Q: What is the target, and where does the binder sit?

A: It is a DUF695 domain-containing protein from Flavobacterium, possibly just one domain of it. The binder, a nanobody, is modelled against several strands, their adjoining loops and a helical stretch. All structures and binding changes here come from computation, with nothing measured in a lab.

Q: These are the sequences, each numbered straight through, with no antibody numbering scheme.

Target: MMKYYLTFFTIISFTFSTFCQTKEFIKIKLVDFSSVELPPKCGREPFGVALKFELLENLDSTNKGENILIIITCPIEIGVENYKDNSHFKFSRYTDKEEIKMLEKDWNVWSVYENENLPTYWADQIEKIE

Starting nanobody: EVQLVESGGGLVQPGGSLRLSCAASGVTSSGYSMGWFRQAPGKGREFVATHNNWDGDGRTNYADSVKGRFTISRDNAGNSVYLQMNSLRAEDTAVYYCLFQSFEDDDSPRLLQYWGQGTQVTVSS

Which way does predicted affinity move with Pro109→Tyr, in the binder's CDR3?

A: Sharply downward. Pro109 forms a backbone-to-backbone hydrogen bond with the target's Thr120, whereas the mutant cannot be placed on the target with confidence. Proline's ring restricts the backbone, so it probably holds the loop in shape for that bond.

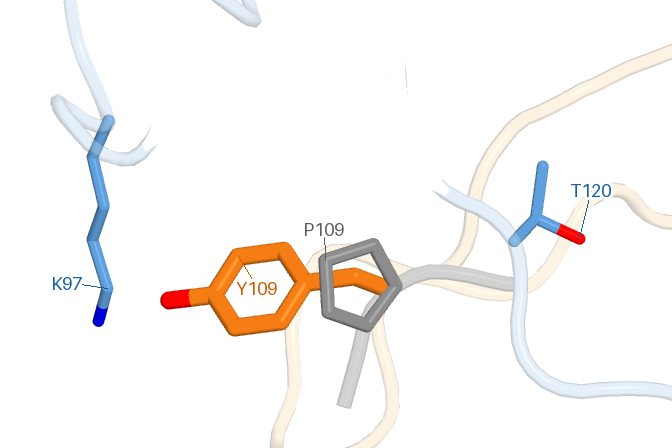
Pro109→Tyr near target Lys97 and Thr120, with the old side chain gray, the new one orange and target residues blue. In every panel, a dashed line is a polar contact in that particular model; the discussion ignores those that don't recur across predictions.

Q: Does Asp105→Phe, also in CDR3, lose or gain predicted affinity?

A: It loses a great deal. Asp105 makes a salt bridge with Lys101 on the target's helix, and with phenylalanine no reliable binding position emerges. The cause could be the missing charge or a large hydrophobic ring beside a charged surface; this mutant alone cannot separate them.

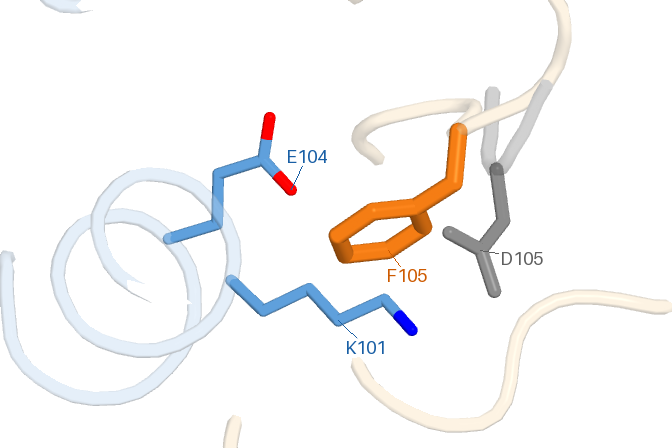
Asp105→Phe with target Lys101 and Glu104.

Q: Is Arg110→Tyr, further along CDR3, a predicted improvement or a regression?

A: A large regression. Arg110 lies against the target loop of Asn117, Leu118 and Pro119, while the mutant's placement is uncertain. A stiff ring may be unable to follow that loop as arginine's flexible chain does.

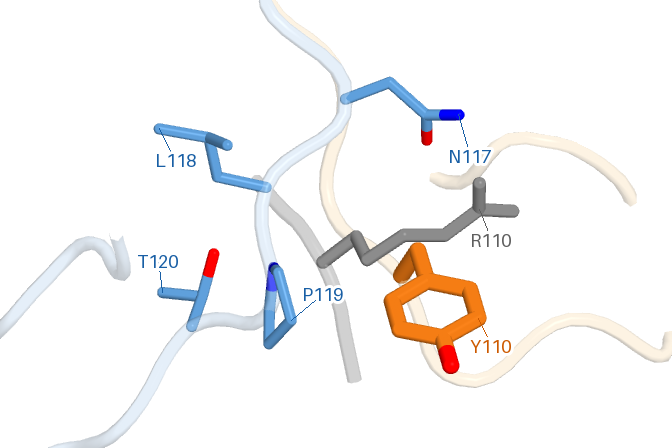
Arg110→Tyr laid onto the earlier design's pose, with target Asn117, Leu118, Pro119 and Thr120.

Q: Is Arg110→Asn expected to enhance or reduce affinity?

A: It is expected to reduce it greatly, again leaving no dependable model of the complex. Asparagine is polar but short, and presumably cannot span the target's Asn117 to Pro119. Both replacements also remove a positive charge, so reach and charge may each matter.

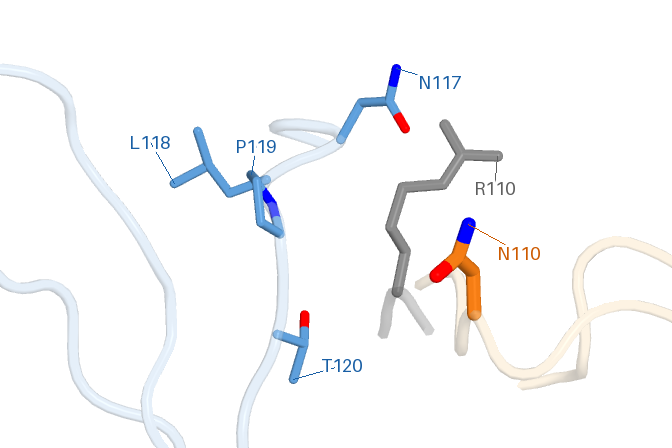
Arg110→Asn laid onto the earlier design's pose, with target Asn117, Leu118, Pro119 and Thr120.

Q: With Asp107→Glu in CDR3, would the modelled complex be more or less stable?

A: About equally stable. Neither side chain keeps a steady contact with the target, so lengthening the acid seems to matter little. The starting design remains the best so far.

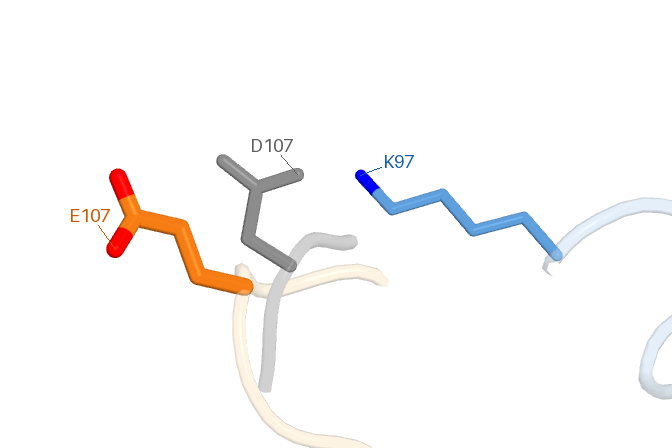
Asp107→Glu with target Lys97.

Q: What is the net predicted effect on binding of Ser33→Lys, in CDR1?

A: A net gain, making this the best design so far. Ser33 has no lasting contact, but lysine hydrogen-bonds to the backbone of the target's Glu104, Lys105 and Trp107. Carbonyl oxygens left exposed at the end of a helix suit a positive amino group, which likely explains the gain. The binder's Gln113 also shifts its hydrogen bond from the side chain of target Ser111 to its backbone.

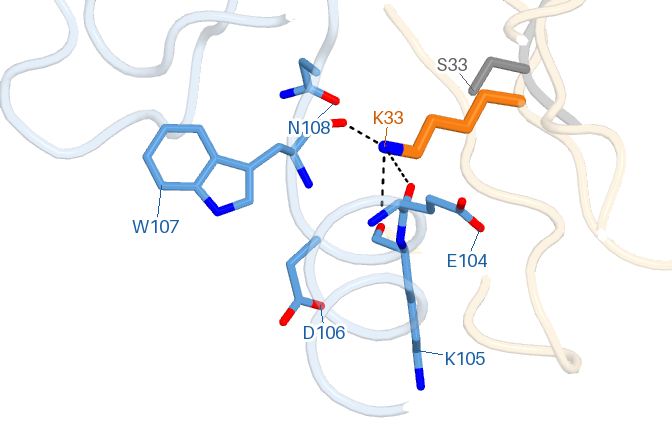
Ser33→Lys with target Glu104, Lys105, Asp106, Trp107 and Asn108.

Q: From that design, which way does computed affinity go with Lys33→Tyr?

A: Downward, so lysine stays. Tyrosine keeps a backbone bond to the target's Trp107 and rests against Trp107 and Asn108, but gives up the bonds to Glu104 and Lys105. Elsewhere the binder gains contacts with target Arg44 and Glu45, while its Phe47 leaves target Trp110. These new contacts apparently cannot replace a charge at the helix end.

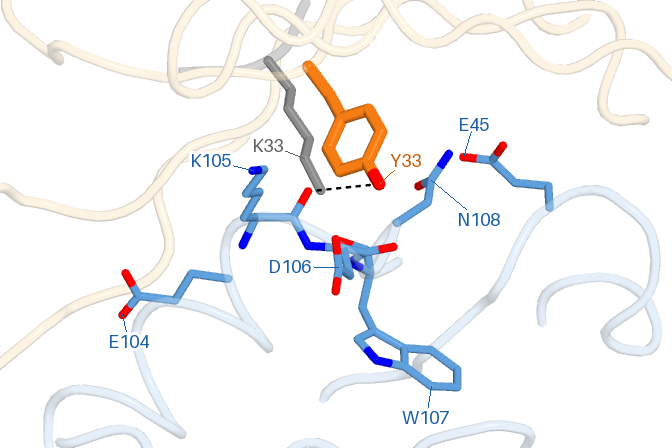
Lys33→Tyr with target Glu45 and the stretch from Glu104 to Asn108.

Q: Does Gln113→Glu, in CDR3, lose or gain predicted affinity against the best design so far?

A: It loses affinity. Gln113 packs against the target's Ser111 and hydrogen-bonds to the backbone of Ser111 and Tyr113. Glutamate bonds only to the Ser111 side chain, and a salt bridge gained between binder Arg45 and target Glu114 does not compensate. Glutamine's amide can donate hydrogen bonds to backbone carbonyls and a carboxylate cannot, which may be the difference.

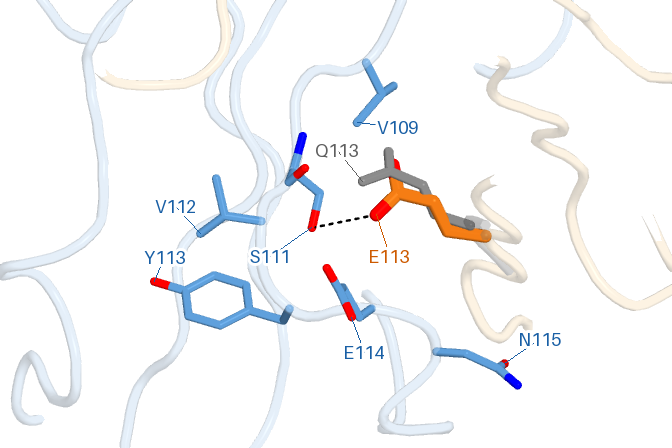
Gln113→Glu with target Val109 and Ser111 through Asn115.

Q: For modelled binding, is Phe103→Arg in CDR3 an improvement or a regression?

A: A severe regression. Phe103 nestles against the target's Ile71, Glu104 and Trp122, and the mutant has no trustworthy docked position. Despite the nearby glutamate, this patch is largely hydrophobic and probably resists burying a charge.

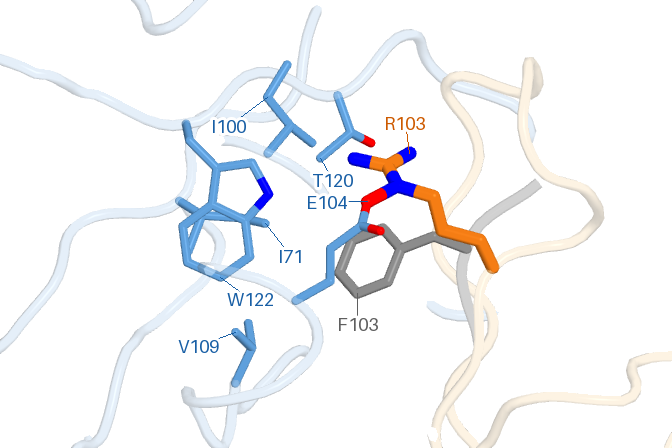
Phe103→Arg with target Ile71, Ile100, Glu104, Val109, Thr120 and Trp122.

Q: Is Ser108→His, in CDR3, expected to strengthen or weaken binding?

A: Neither, and it is not carried forward. Serine only grazes the target's Pro119, while histidine packs against Pro119 and Tyr121 and hydrogen-bonds to the Thr120 backbone. The contacts do not explain why this brings no benefit.

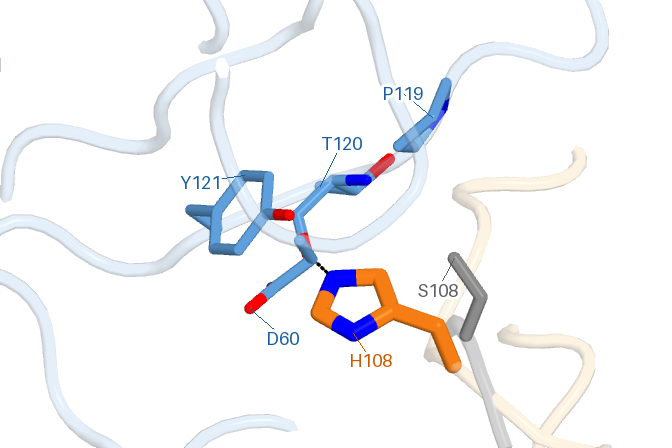
Ser108→His with target Asp60, Pro119, Thr120 and Tyr121.

Q: Would Tyr114→Trp, at the end of CDR3, make the predicted complex more or less stable?

A: About equally stable, so it is set aside. Tyrosine brushes the target's Glu114 and Asn115. Tryptophan settles against Asn115, and binder Asn61 gains a hydrogen bond to target Asn108. A bigger ring seems to offer little on this polar loop.

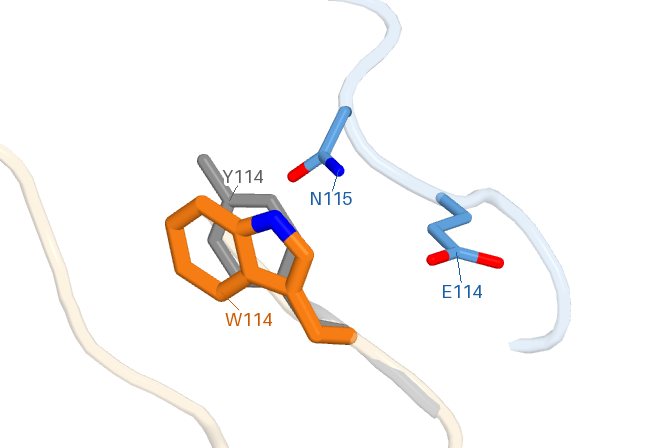
Tyr114→Trp with target Glu114 and Asn115.

Q: What does Leu111→Trp, in CDR3, do to computed binding overall?

A: It gives a net loss. Leu111 packs against the target's Leu69 and Thr120, with a backbone hydrogen bond to Thr120. Tryptophan keeps the Thr120 contacts but trades Leu69 for Ala50, Ile71, Val109 and Ser111, and binder Leu112 now meets target Asn117. The ring touches more yet may fit less well, being too bulky for the spot leucine fills.

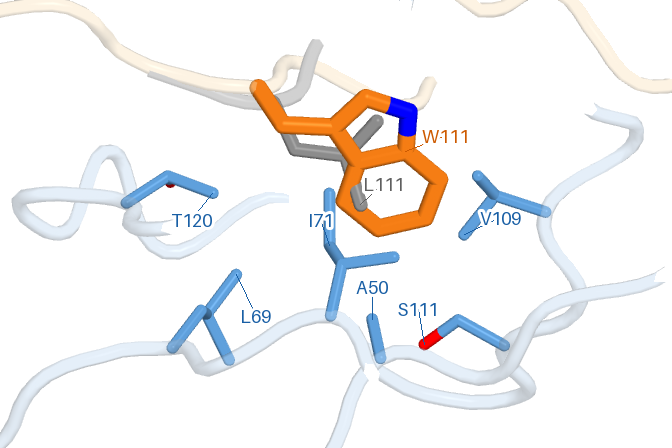
Leu111→Trp with target Ala50, Leu69, Ile71, Val109, Ser111 and Thr120.

Q: Which way does predicted affinity move with Asp105→Ser?

A: It stays put, and aspartate is retained. The salt bridge to the target's Lys101 disappears and serine makes no steady contact, so that bridge looks dispensable here. This suggests phenylalanine's trouble is its bulk or hydrophobicity, although that mutant also lacks the binder's Lys33.

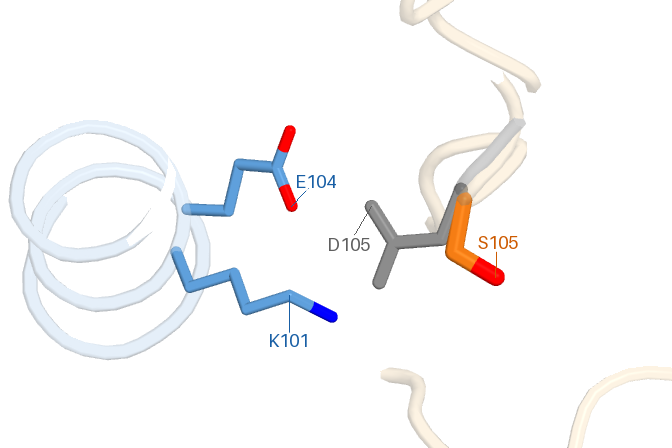
Asp105→Ser with target Lys101 and Glu104.

Q: Does Arg110→Pro lose or gain modelled affinity?

A: It loses affinity. In the best design so far, Arg110 hydrogen-bonds to the backbone of target Asn117 and lies along Asn117, Leu118 and Pro119. Proline only packs against Asn117. Its neighbors suffer too: Pro109 loses its bond to target Thr120, and Leu111 its packing against Leu69 and Thr120, although Ser108 picks up target Tyr121. Arginine appears to help seat this whole stretch of CDR3.

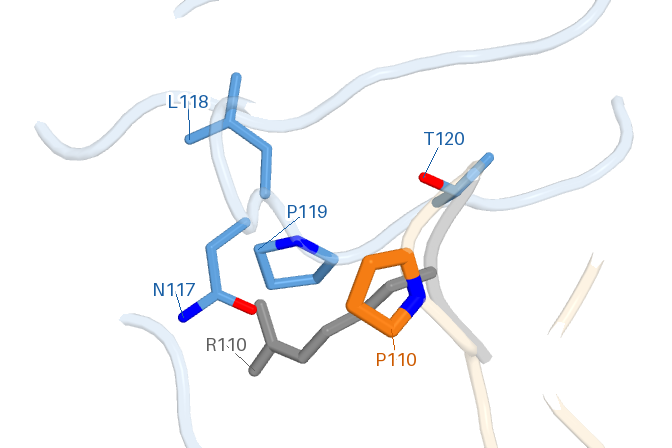
Arg110→Pro with target Asn117, Leu118, Pro119 and Thr120.

Q: Is Tyr114→Arg predicted to be an improvement or a regression?

A: An improvement, and it joins Lys33 in the best design so far. Arginine packs against the target's Asn115, which tyrosine hardly meets. Binder Lys33 also gains packing against target Lys105, and binder Trp115 a hydrogen bond to the Ser111 backbone. Tryptophan reaches Asn115 without benefit, so that contact is unlikely to be the whole reason. A positive charge near the target's Glu114 may help, though no salt bridge with it appears.

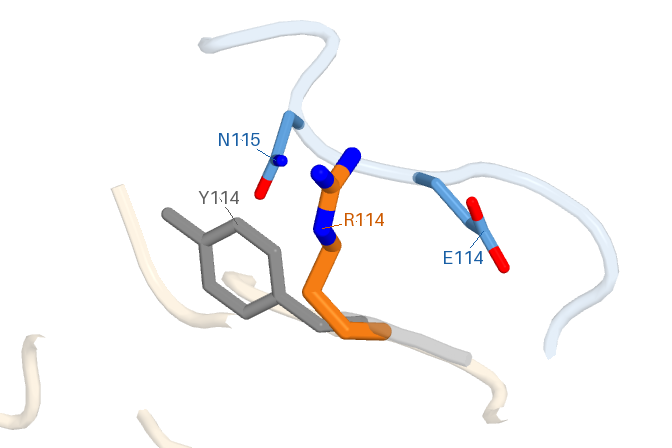
Tyr114→Arg with target Glu114 and Asn115.

Q: Is Thr50→Ile, in CDR2, expected to raise or lower affinity?

A: Neither, so threonine stays. Both side chains only skim the target's Asn108. Binder Asn61 gains hydrogen bonds to target Glu45 and Asn108, while Trp115 loses its bond to Ser111. Extra hydrophobicity seems to find little to work with here.

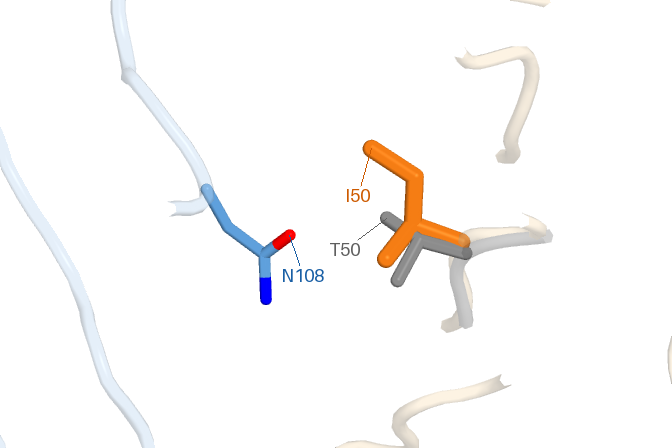
Thr50→Ile with target Asn108.

Q: If Pro109→Tyr goes into the design carrying Lys33 and Arg114, is the computed complex more or less stable?

A: Less stable. This time the mutant can be placed: tyrosine leans on the target's Ile100, but the backbone bond to Thr120 is gone. Binder Asp106 also loses its packing and salt bridge with target Lys101. That fits the idea that proline shapes the loop, and proline stays.

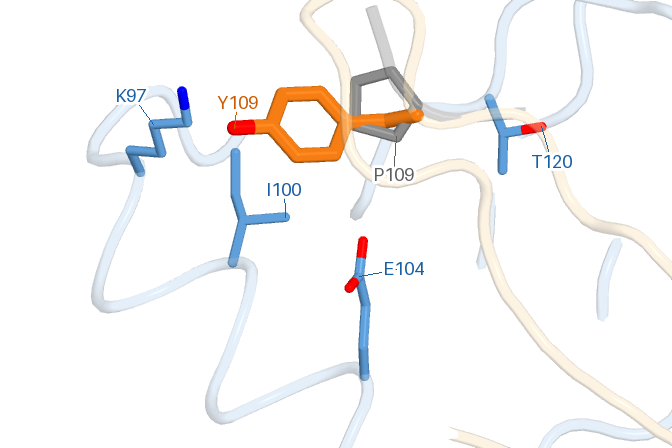
Pro109→Tyr with target Lys97, Ile100, Glu104 and Thr120.

Q: What is the net predicted effect on binding of Gln101→Met, in CDR3?

A: A net gain, and the change is kept. Glutamine packs against the target's Val109 and hydrogen-bonds to its backbone, whereas methionine only lightly touches Val109 and Trp110. Binder Phe47 gains packing against target Pro40, and binder Lys67 no longer sits close to the like-charged target Arg44. Meanwhile Lys33 loses its packing against target Lys105, and Trp115 a backbone bond to target Glu114. A nonpolar side chain may suit these hydrophobic surroundings, but the contacts do not clearly account for the gain.

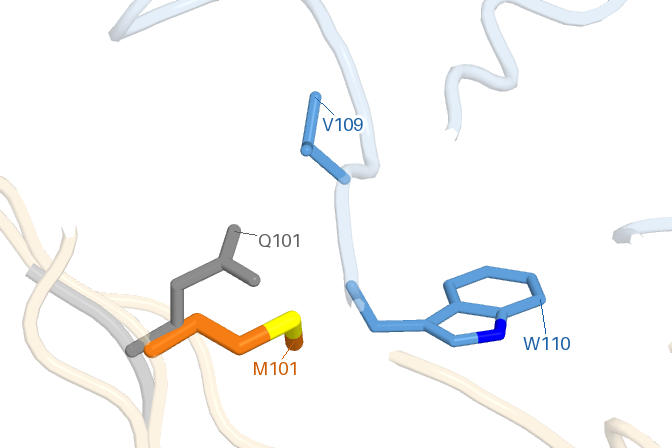
Gln101→Met with target Val109 and Trp110.

Q: Which design is best overall?

A: The one with Ser33→Lys/Gln101→Met/Tyr114→Arg. It is predicted to bind far better than the start, and its interface is modelled with confidence.

Final nanobody: EVQLVESGGGLVQPGGSLRLSCAASGVTSSGYKMGWFRQAPGKGREFVATHNNWDGDGRTNYADSVKGRFTISRDNAGNSVYLQMNSLRAEDTAVYYCLFMSFEDDDSPRLLQRWGQGTQVTVSS

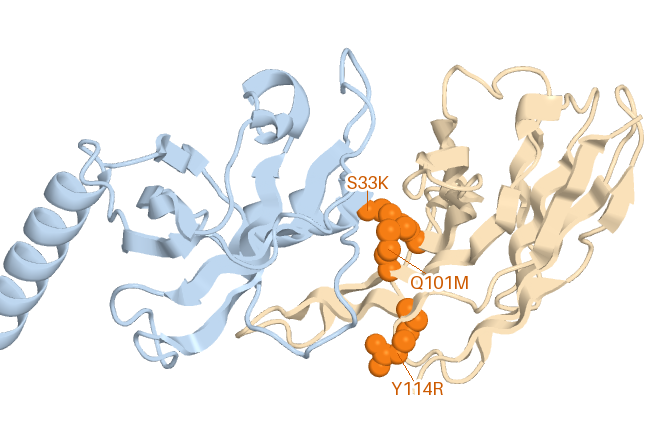
The whole final complex, with the target pale blue, the binder pale orange and the side chains that differ from the start as orange spheres.

Q: What does this target want from a binder?

A: The predictions favor a CDR3 with an aromatic Phe103 against the target's Ile71 and Trp122, and a medium-sized hydrophobic Leu111 against its Leu69. Between them, a rigid Pro109 bonds to the target's Thr120 backbone and a long, positive Arg110 follows its Asn117 to Pro119 loop. The binder's Lys33 supplies a charged donor for the helix end, and its Gln113 a neutral amide for the target's Ser111 backbone. Binder Phe37, Phe47 and Leu99 cover target Trp110, though no mutant tests them.

Methionine at binder position 101 and arginine at 114 are also favored, for less certain reasons, while positions 50, 107 and 108 tolerate the changes tried. The predictions argue against arginine at 103, an acid at 113, aromatic rings at 33, 105, 109, 110 or 111, and short side chains at 110. Extra contacts alone do not reliably improve predicted binding, especially when they come at the cost of hydrogen bonds to the target's backbone.